Side-chain changes in a minibinder against Rhodobacterales ribonuclease H

This site on ribonuclease H from Rhodobacterales poses a problem of mixed chemistry. Small nonpolar patches on its helices lie among acidic and basic side chains, beside loops and strands with exposed backbone. A binder must cover the nonpolar surface while replacing the hydrogen bonds that polar groups otherwise make with water. All structures and binding effects reported here are computed, and none is measured.

Target sequence: MDDLMKSALAAGTYVAVTDGSCQPNPGPGGCAYRLHKPDGTAPVEASNQSLDTTNNIAEMQAVINALKATPEGVRVLIFLDSEYVKNGCEKDMARWAQNGWKTTKGKGVKNREKWETIANLMVTRDVAFQEVAAHSRDPEHERVDQLAKEAAERASRRRAKLMRDAGE

Starting binder sequence: MSEGLTPEEKLRKKAEDLRDILGLFGEMLPKLREYAKKKGASPKRELRYVTNLARNFMRMMRRVLREP

Here is the predicted structure of the unmutated complex.
Amino acid sequence: MDDLMKSALAAGTYVAVTDGSCQPNPGPGGCAYRLHKPDGTAPVEASNQSLDTTNNIAEMQAVINALKATPEGVRVLIFLDSEYVKNGCEKDMARWAQNGWKTTKGKGVKNREKWETIANLMVTRDVAFQEVAAHSRDPEHERVDQLAKEAAERASRRRAKLMRDAGE
Amino acid sequence: MSEGLTPEEKLRKKAEDLRDILGLFGEMLPKLREYAKKKGASPKRELRYVTNLARNFMRMMRRVLREP
Repeated sequence: MDDLMKSALAAGTYVAVTDGSCQPNPGPGGCAYRLHKPDGTAPVEASNQSLDTTNNIAEMQAVINALKATPEGVRVLIFLDSEYVKNGCEKDMARWAQNGWKTTKGKGVKNREKWETIANLMVTRDVAFQEVAAHSRDPEHERVDQLAKEAAERASRRRAKLMRDAGE
Repeated sequence: MSEGLTPEEKLRKKAEDLRDILGLFGEMLPKLREYAKKKGASPKRELRYVTNLARNFMRMMRRVLREP
């Protein structure tokens, strides 16, 4: 990650590291990103929580949030550990867009709205994806993983309180 | 003996994937141009956007061609 990240930044590319967390899945979750700008300023970090989500949705939302934090017309390199998001963005979205968003069994593709949101963000941005191994010891990935898990823990506590207040 | 897809099935799948990628590019390019006009983008900014969109699709096509 470090060599590729440094090379991309030197070339004027924005570099994001994204992660999502949802335990139990489905359930309360969180997403986070860390964004490096090519101007050398300090990285920007953000996280969001969700009371009801899935691992895949949290991973997609982290990418959405990171892309929204970049200007239009830039190059972005995204490091993530989600094959679901990487495969969707690099391949499956084109097939789904051309077949009416259907699986091979004829059912509607899950998370279509999130896929369309990502596609819209990629209209003006040159976006590349690089996979990070899930058990990697990379400090950038570990930091974002921690942010996502902390958001998920906050969502879990908030959900539990709401459930107790709502009738038990 | 080879397991999985035959060479003929692999070729057909690649052709379908490439067709789908090109189809999506053809749909997104007019939408990009409409968006750029609505935002009052200069010709230079619009060219940058088109170039970025094209690079996304070139990356998708390269992935299809690299797969076994």

The 68-residue binder meets the site with two helices. Each candidate carries changes to the parent sequence, meaning the best binder so far.

(1) Against the target, the D20Y and L24K form is predicted to perform far worse than the parent sequence. In the parent's first helix, Asp20 rests against target Ala94, Arg95 and Gln98, and Leu24 against Ala94. The candidate has no reliable pose. A bulky ring may crowd this patch, and lysine brings charge to a nonpolar contact, but the two effects cannot be separated.

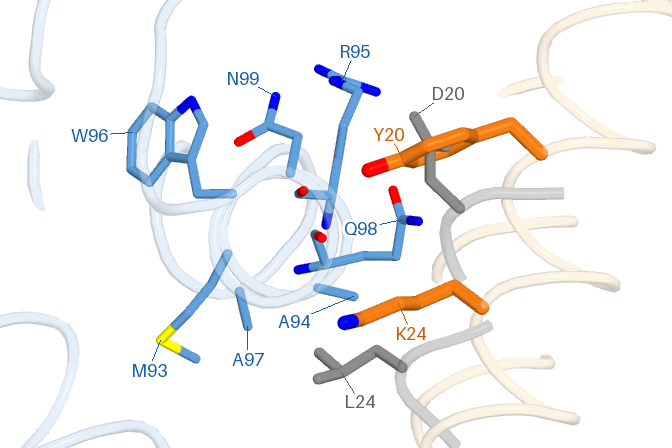
D20Y and L24K near target Ala94, Arg95 and Gln98, with old side chains in gray, new ones in orange and target residues in blue. The close-ups each come from a single predicted structure, whose polar contacts are dashed; the text follows the consensus of the predictions, so the two can differ.

(2) Given M1S and E27Q, the model expects improved binding. Binder position 1 makes no lasting contact in either form. Gln27, in the first helix, keeps glutamate's hydrogen bond to target Gln98 and adds one to the backbone of Ala97, plausibly because an amide can donate as well as accept. Binder Met28 also gains contact with target Met122, and binder Lys31 bonds to target Asn120. The contacts point to E27Q, although it is not tested alone. This candidate becomes the parent sequence.

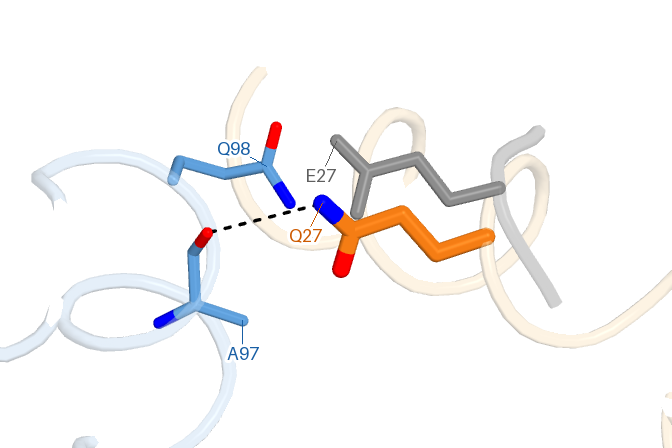
E27Q beside target Ala97 and Gln98.

(3) After D20M, R48Q and R63Y, the binder likely binds much more loosely. In the parent's second helix, Arg48 hydrogen-bonds to the backbone of target Gly73, while Arg63 bonds to target Asn87 and forms a salt bridge with Glu90. No dependable pose emerges. Tyrosine cannot supply that charge pair, though the replacement of binder Asp20 may matter as much.

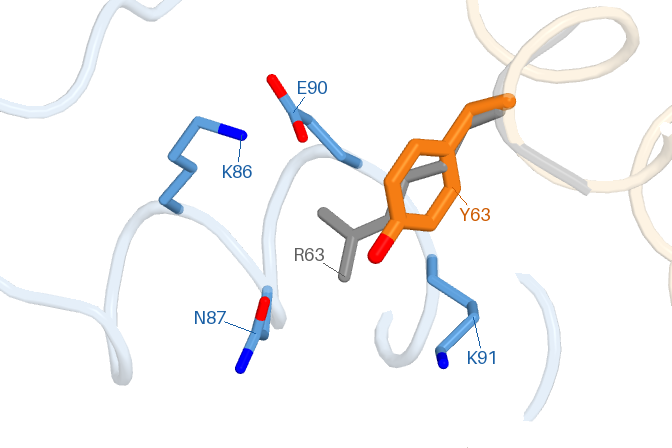
R63Y, laid onto the earlier pose, near target Lys86, Asn87, Glu90 and Lys91.

(4) Relative to the parent sequence, D20S, Q27E and R59M greatly weaken the predicted association. The parent's Arg59, in the second helix, pairs with target Asp126, bonds to the Val127 backbone and lies against Ala128. Methionine offers length without charge or a hydrogen-bond donor. Binder position 27 also loses its donor and position 20 shrinks. The model settles on no pose, leaving the cause unresolved.

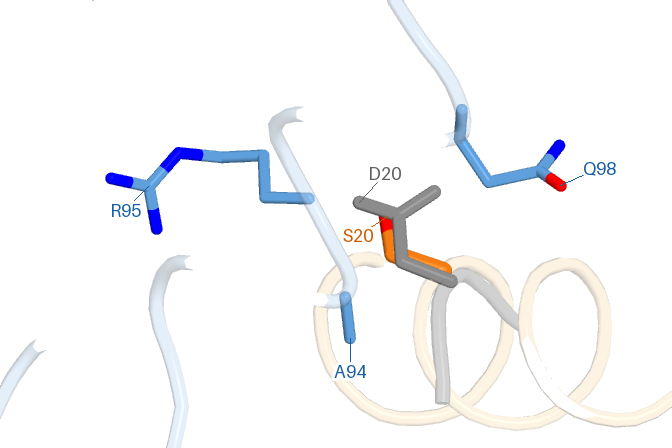
D20S beside target Ala94, Arg95 and Gln98.

(5) With K31D and R63A, binding is probably far looser than for the parent sequence. The changes remove the side chains that bond to target Asn120 from the first helix and to target Asn87 and Glu90 from the second. The placement becomes uncertain, perhaps because neither short replacement can span the gap to those partners.

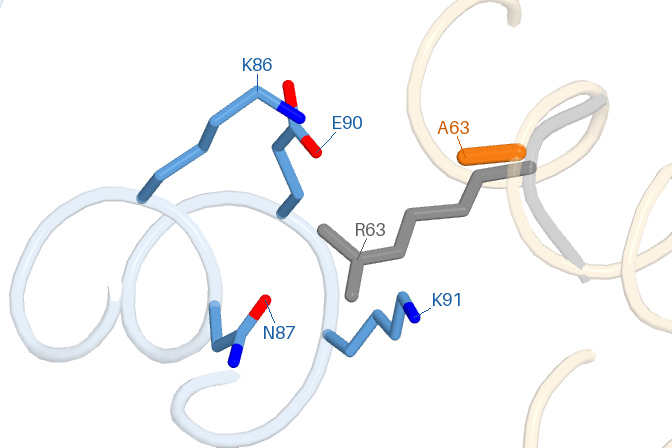
R63A near target Lys86, Asn87, Glu90 and Lys91.

(6) Modelling of N52H and L53I places the candidate far below the parent sequence. In the parent's second helix, Asn52 bonds to the backbone of target Gly73 and Thr124, and Leu53 sits against target Val123. No convincing complex forms. A histidine ring may miss the amide's bonding geometry, and isoleucine's branch near the backbone may spoil the packing.

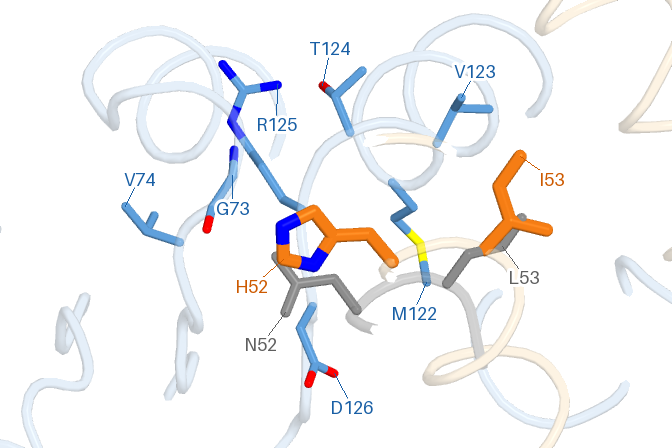
N52H and L53I near target Gly73 and the stretch from Met122 to Asp126.

(7) The K39Y and L53D form is expected to perform far worse against the target than the parent sequence. The parent's Lys39, in the first helix, only grazes target Glu72, whereas its Leu53 covers target Val123. With no trustworthy pose, the explanation is tentative, but a carboxylate would be costly to bury against valine.

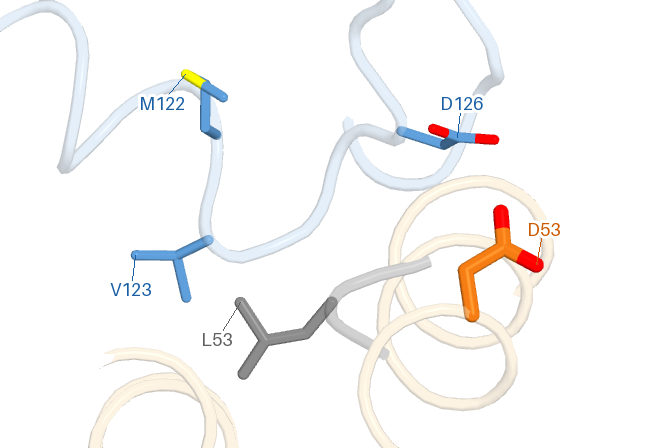
L53D, laid onto the earlier pose, near target Met122, Val123 and Asp126.

(8) Given I21M and Q27E, the model expects greatly diminished binding. Binder position 21, in the first helix, trades a marginal contact with target Ala94 for packing against Lys91. Glu27 keeps the bond to target Gln98 but loses the one to the Ala97 backbone, consistent with a need for a donor there. Farther away, binder Tyr49 and Asn52 lose interactions with target Thr124, and binder Met28 shifts from target Met122 to Ala119. Either change could drive this rearrangement.

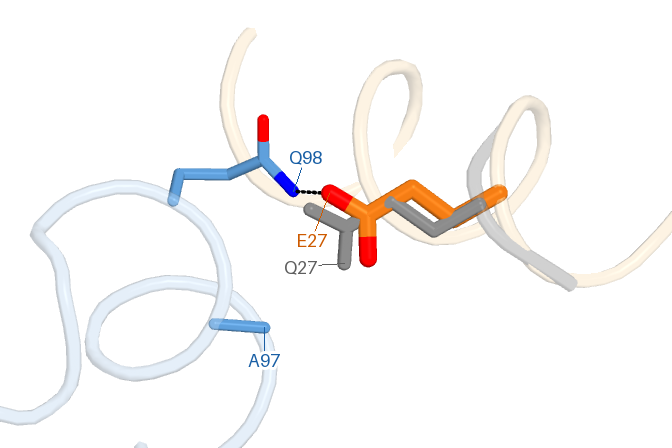
Q27E beside target Ala97 and Gln98.

(9) After D20N and R55E, the binder likely binds far less tightly. Asn20 retains aspartate's packing, though it cannot complement the charge of target Arg95. In the second helix, Arg55 lies against target Asp126, and Glu55 puts a like charge there instead. Repulsion may outweigh any relief from removing an arginine near target Arg75. Binder Met60 also loses contact with target Glu90.

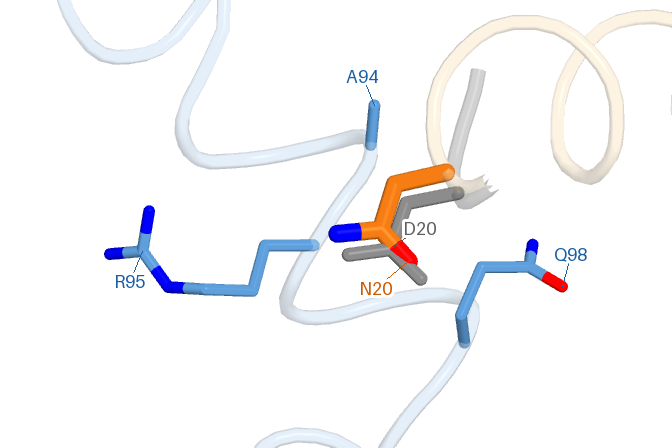
D20N beside target Ala94, Arg95 and Gln98.

(10) Relative to the parent sequence, Y35E and R59E sharply weaken the modelled association. The first removes a ring in the first helix that rests on target Thr124, and the second reverses the charge that pairs with target Asp126. The pose is no longer well defined. Both new carboxylates could face acidic neighbours, target Glu72 and Asp126 respectively.

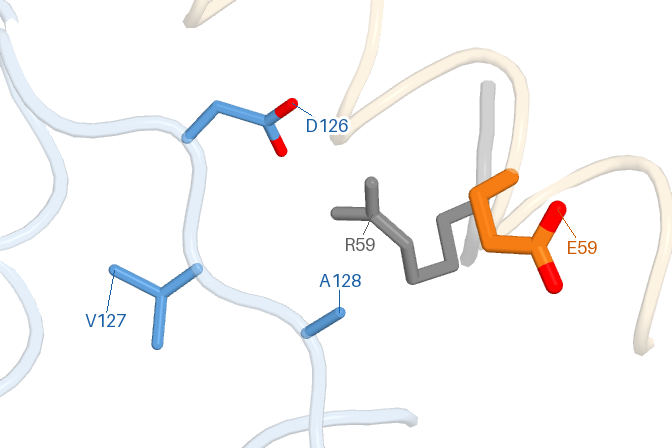
R59E, laid onto the earlier pose, near target Asp126, Val127 and Ala128.

(11) With Q27R, K31A and E67I, binding is probably much weaker than the parent's. The original side chains bond to target Ala97 and Gln98, bond to Asn120, and form a salt bridge with Lys91 from the binder's tail, respectively. The candidate finds no reliable placement. Alanine and isoleucine cannot make such bonds, and arginine, although a donor, may be too long for position 27.

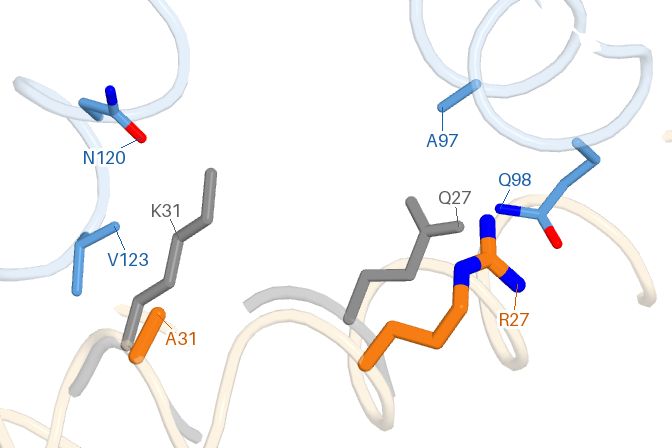
Q27R and K31A, laid onto the earlier pose, near target Ala97, Gln98, Asn120 and Val123.

(12) The prediction for L24I and N56R falls far below that for the parent sequence. The parent's Asn56, in the second helix, bonds to the backbone of target Met122, Arg125 and Val127. The candidate adopts a different pose, with Ile24 leaving target Ala94 for Asp52 and Arg159, and Arg56 meeting target Met163, Ala166 and Gly167. Arginine may not fit the space that the small amide occupies, although L24I could contribute.

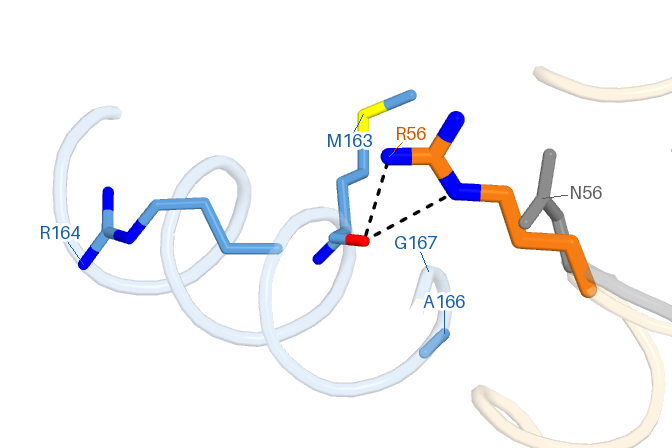
N56R, with the old binder laid onto the new pose, near target Met163, Arg164, Ala166 and Gly167.

(13) Against the target, the L24Q, L32I and M60H form is predicted to fare far worse than the parent sequence. The original residues pack against target Ala94, Val123 and Glu90, respectively, and the candidate yields no credible pose. Added polarity at binder positions 24 and 60, or altered branching at 32, could each disturb these contacts.

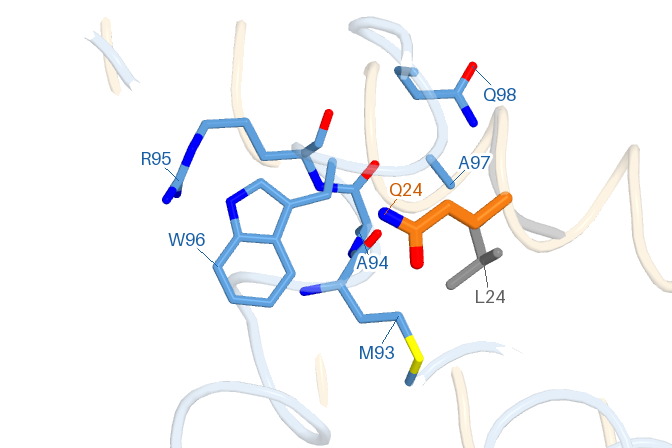
L24Q, laid onto the earlier pose, beside the target stretch from Met93 to Gln98.

(14) Given M28I and R59A, the model expects severely diminished binding. The parent's Met28 reaches from the first helix to target Met122 and Val123, and shorter, branched isoleucine may fit less well. Alanine removes the group that pairs with target Asp126. As with methionine and glutamate at binder position 59, no firm pose results, though each comes with other changes.

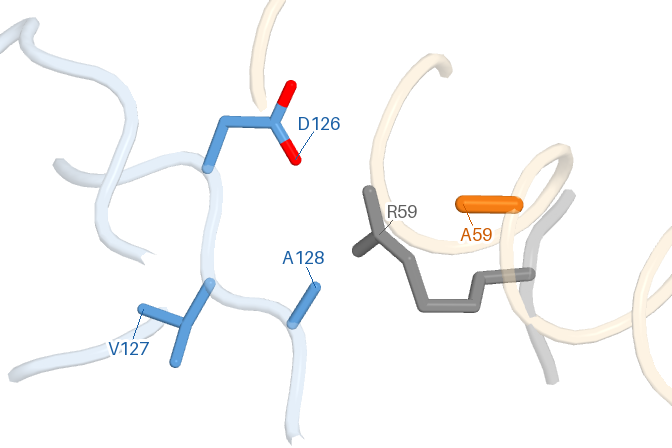
R59A near target Asp126, Val127 and Ala128.

(15) After L24F, R48D and V50A, the binder likely binds about as before. Phe24 extends leucine's contact with target Ala94 to Met93, Ala97 and Ala119. Asp48 loses arginine's bond to the target Gly73 backbone, and binder position 50 stays off the interface. A gain and a loss may cancel, but that is an inference. The parent sequence is retained.

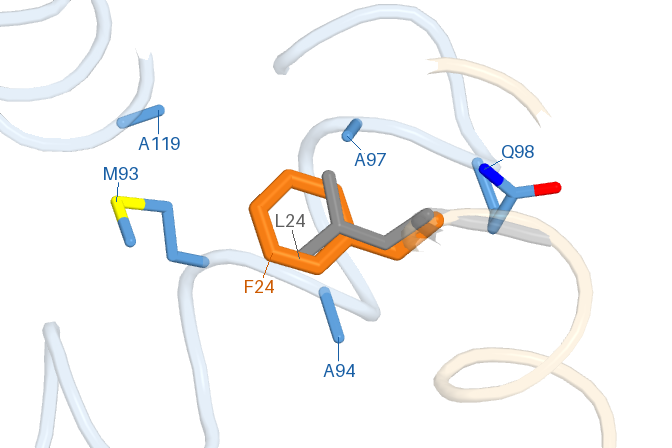
L24F among target Met93, Ala94, Ala97, Gln98 and Ala119.

(16) Relative to the parent sequence, S2Y, L24F and M28Q strengthen the predicted association. Binder position 2 has no persistent contact before or after. Phe24 covers target Met93, Ala94 and Ala97, a nonpolar surface suited to a broad ring. Gln28 exchanges methionine's packing on target Met122 and Val123 for a hydrogen bond to the Ala119 backbone. Since L24F brings no net gain in candidate 15, the credit belongs to the combination, which becomes the parent sequence.

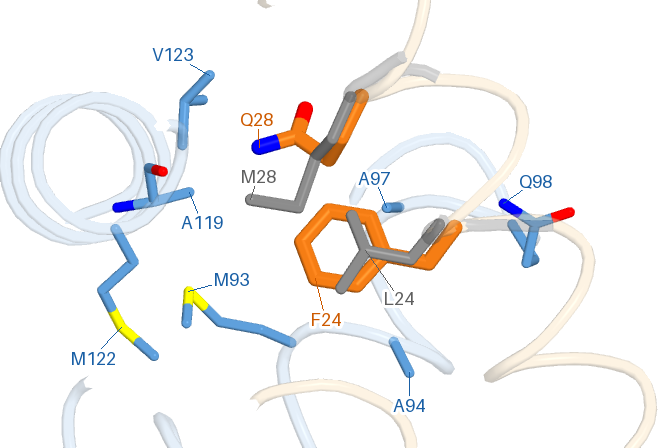
L24F and M28Q near target Met93, Ala94, Ala97, Ala119, Met122 and Val123.

(17) With R48V, N52D and R59K, binding is probably far looser than the parent's. Val48 turns a slight contact with target Gly73 into packing. Lys59 preserves the bonds to target Asp126 and Val127 but loses Ala128. Asp52 loses both backbone bonds, to target Gly73 and Thr124, and sets a negative charge beside Asp126. This is the likeliest cause, as aspartate keeps asparagine's shape without its donor.

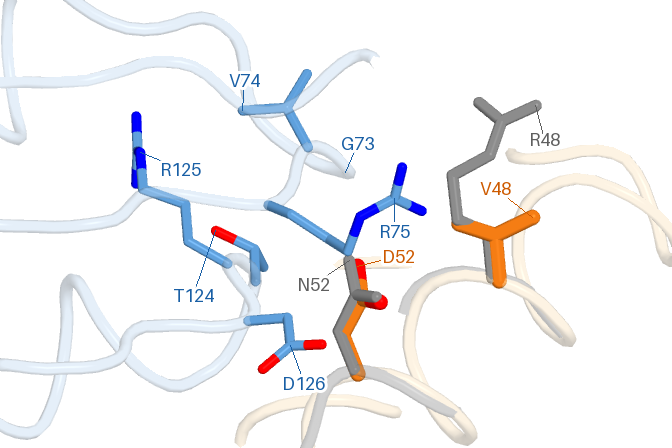
N52D and R48V near target Gly73, Arg75, Thr124 and Asp126.

(18) Modelling places I21N, L32R and R55F far below the parent sequence. Binder position 21 still just brushes target Ala94. Arg32 keeps leucine's contact with target Val123 and adds backbone bonds to Met122, Val123 and Arg125, plus a salt bridge with Asp126. However, Phe55 loses contact with target Asp126, and binder Lys31 and Tyr35 lose their bonds to target Asn120 and Glu72. The new bonds may not repay these losses and the cost of desolvating arginine.

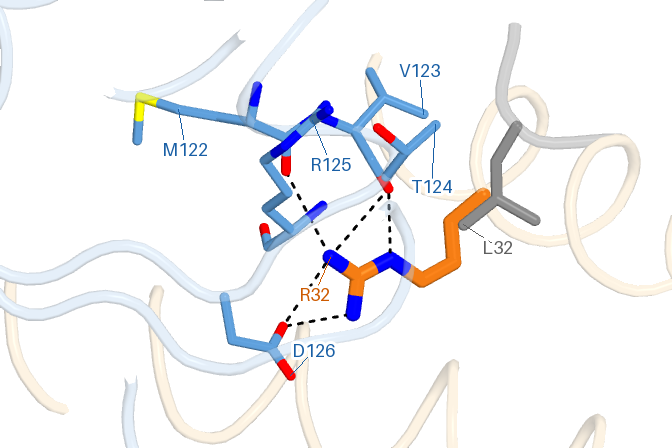
L32R beside the target stretch from Met122 to Asp126.

(19) Against the target, the K44E and V50A form is predicted to perform on a par with the parent sequence. Neither position, both in the second helix, contacts the target consistently before or after, which probably explains the tolerance. Binder Val64 gains contact with target Lys91 without evident benefit, and the parent sequence is retained.

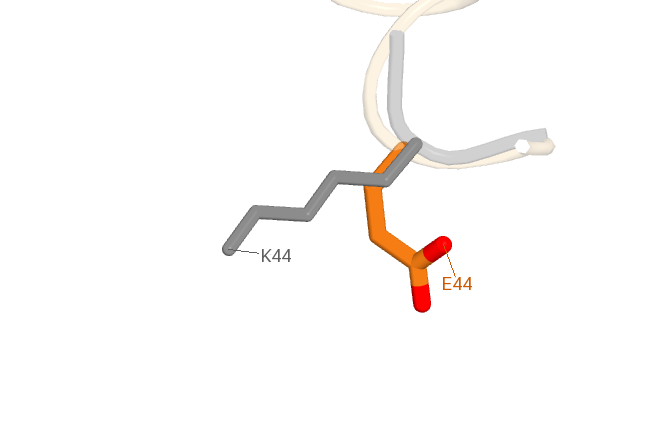
K44E, with no target residue close enough to be drawn.

The best design is candidate 16, carrying M1S, S2Y, L24F, E27Q and M28Q. It has a confidently modelled interface and is predicted to bind far better than the starting binder.

Final binder sequence: SYEGLTPEEKLRKKAEDLRDILGFFGQQLPKLREYAKKKGASPKRELRYVTNLARNFMRMMRRVLREP

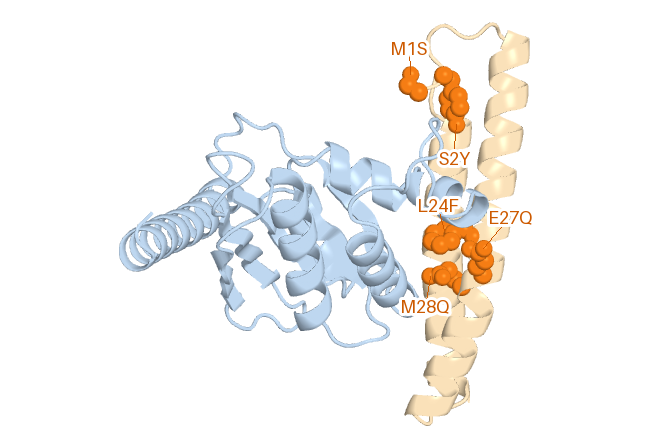
The final complex, with the target in pale blue, the binder in pale orange and side chains that differ from the start as orange spheres.

Although changes tested in groups leave individual preferences uncertain, the predictions favor a first helix that combines Phe24, over target Met93, Ala94 and Ala97, with neutral amides at positions 27 and 28 that bond to target backbone. They favor keeping binder Asp20 near target Arg95, binder Lys31 at target Asn120 and binder Tyr35 at target Glu72 and Thr124. Leucines at binder positions 32 and 53 cover target Val123.

On the second helix, the predictions favor asparagines at 52 and 56 for the target's exposed backbone, arginines at 55 and 59 beside target Asp126, and arginine at 63 for target Glu90. They weigh against acids near target Asp126, charge against the nonpolar patches, and larger replacements for the two asparagines. Additional contacts alone do not ensure better predicted binding, particularly when existing hydrogen bonds are lost.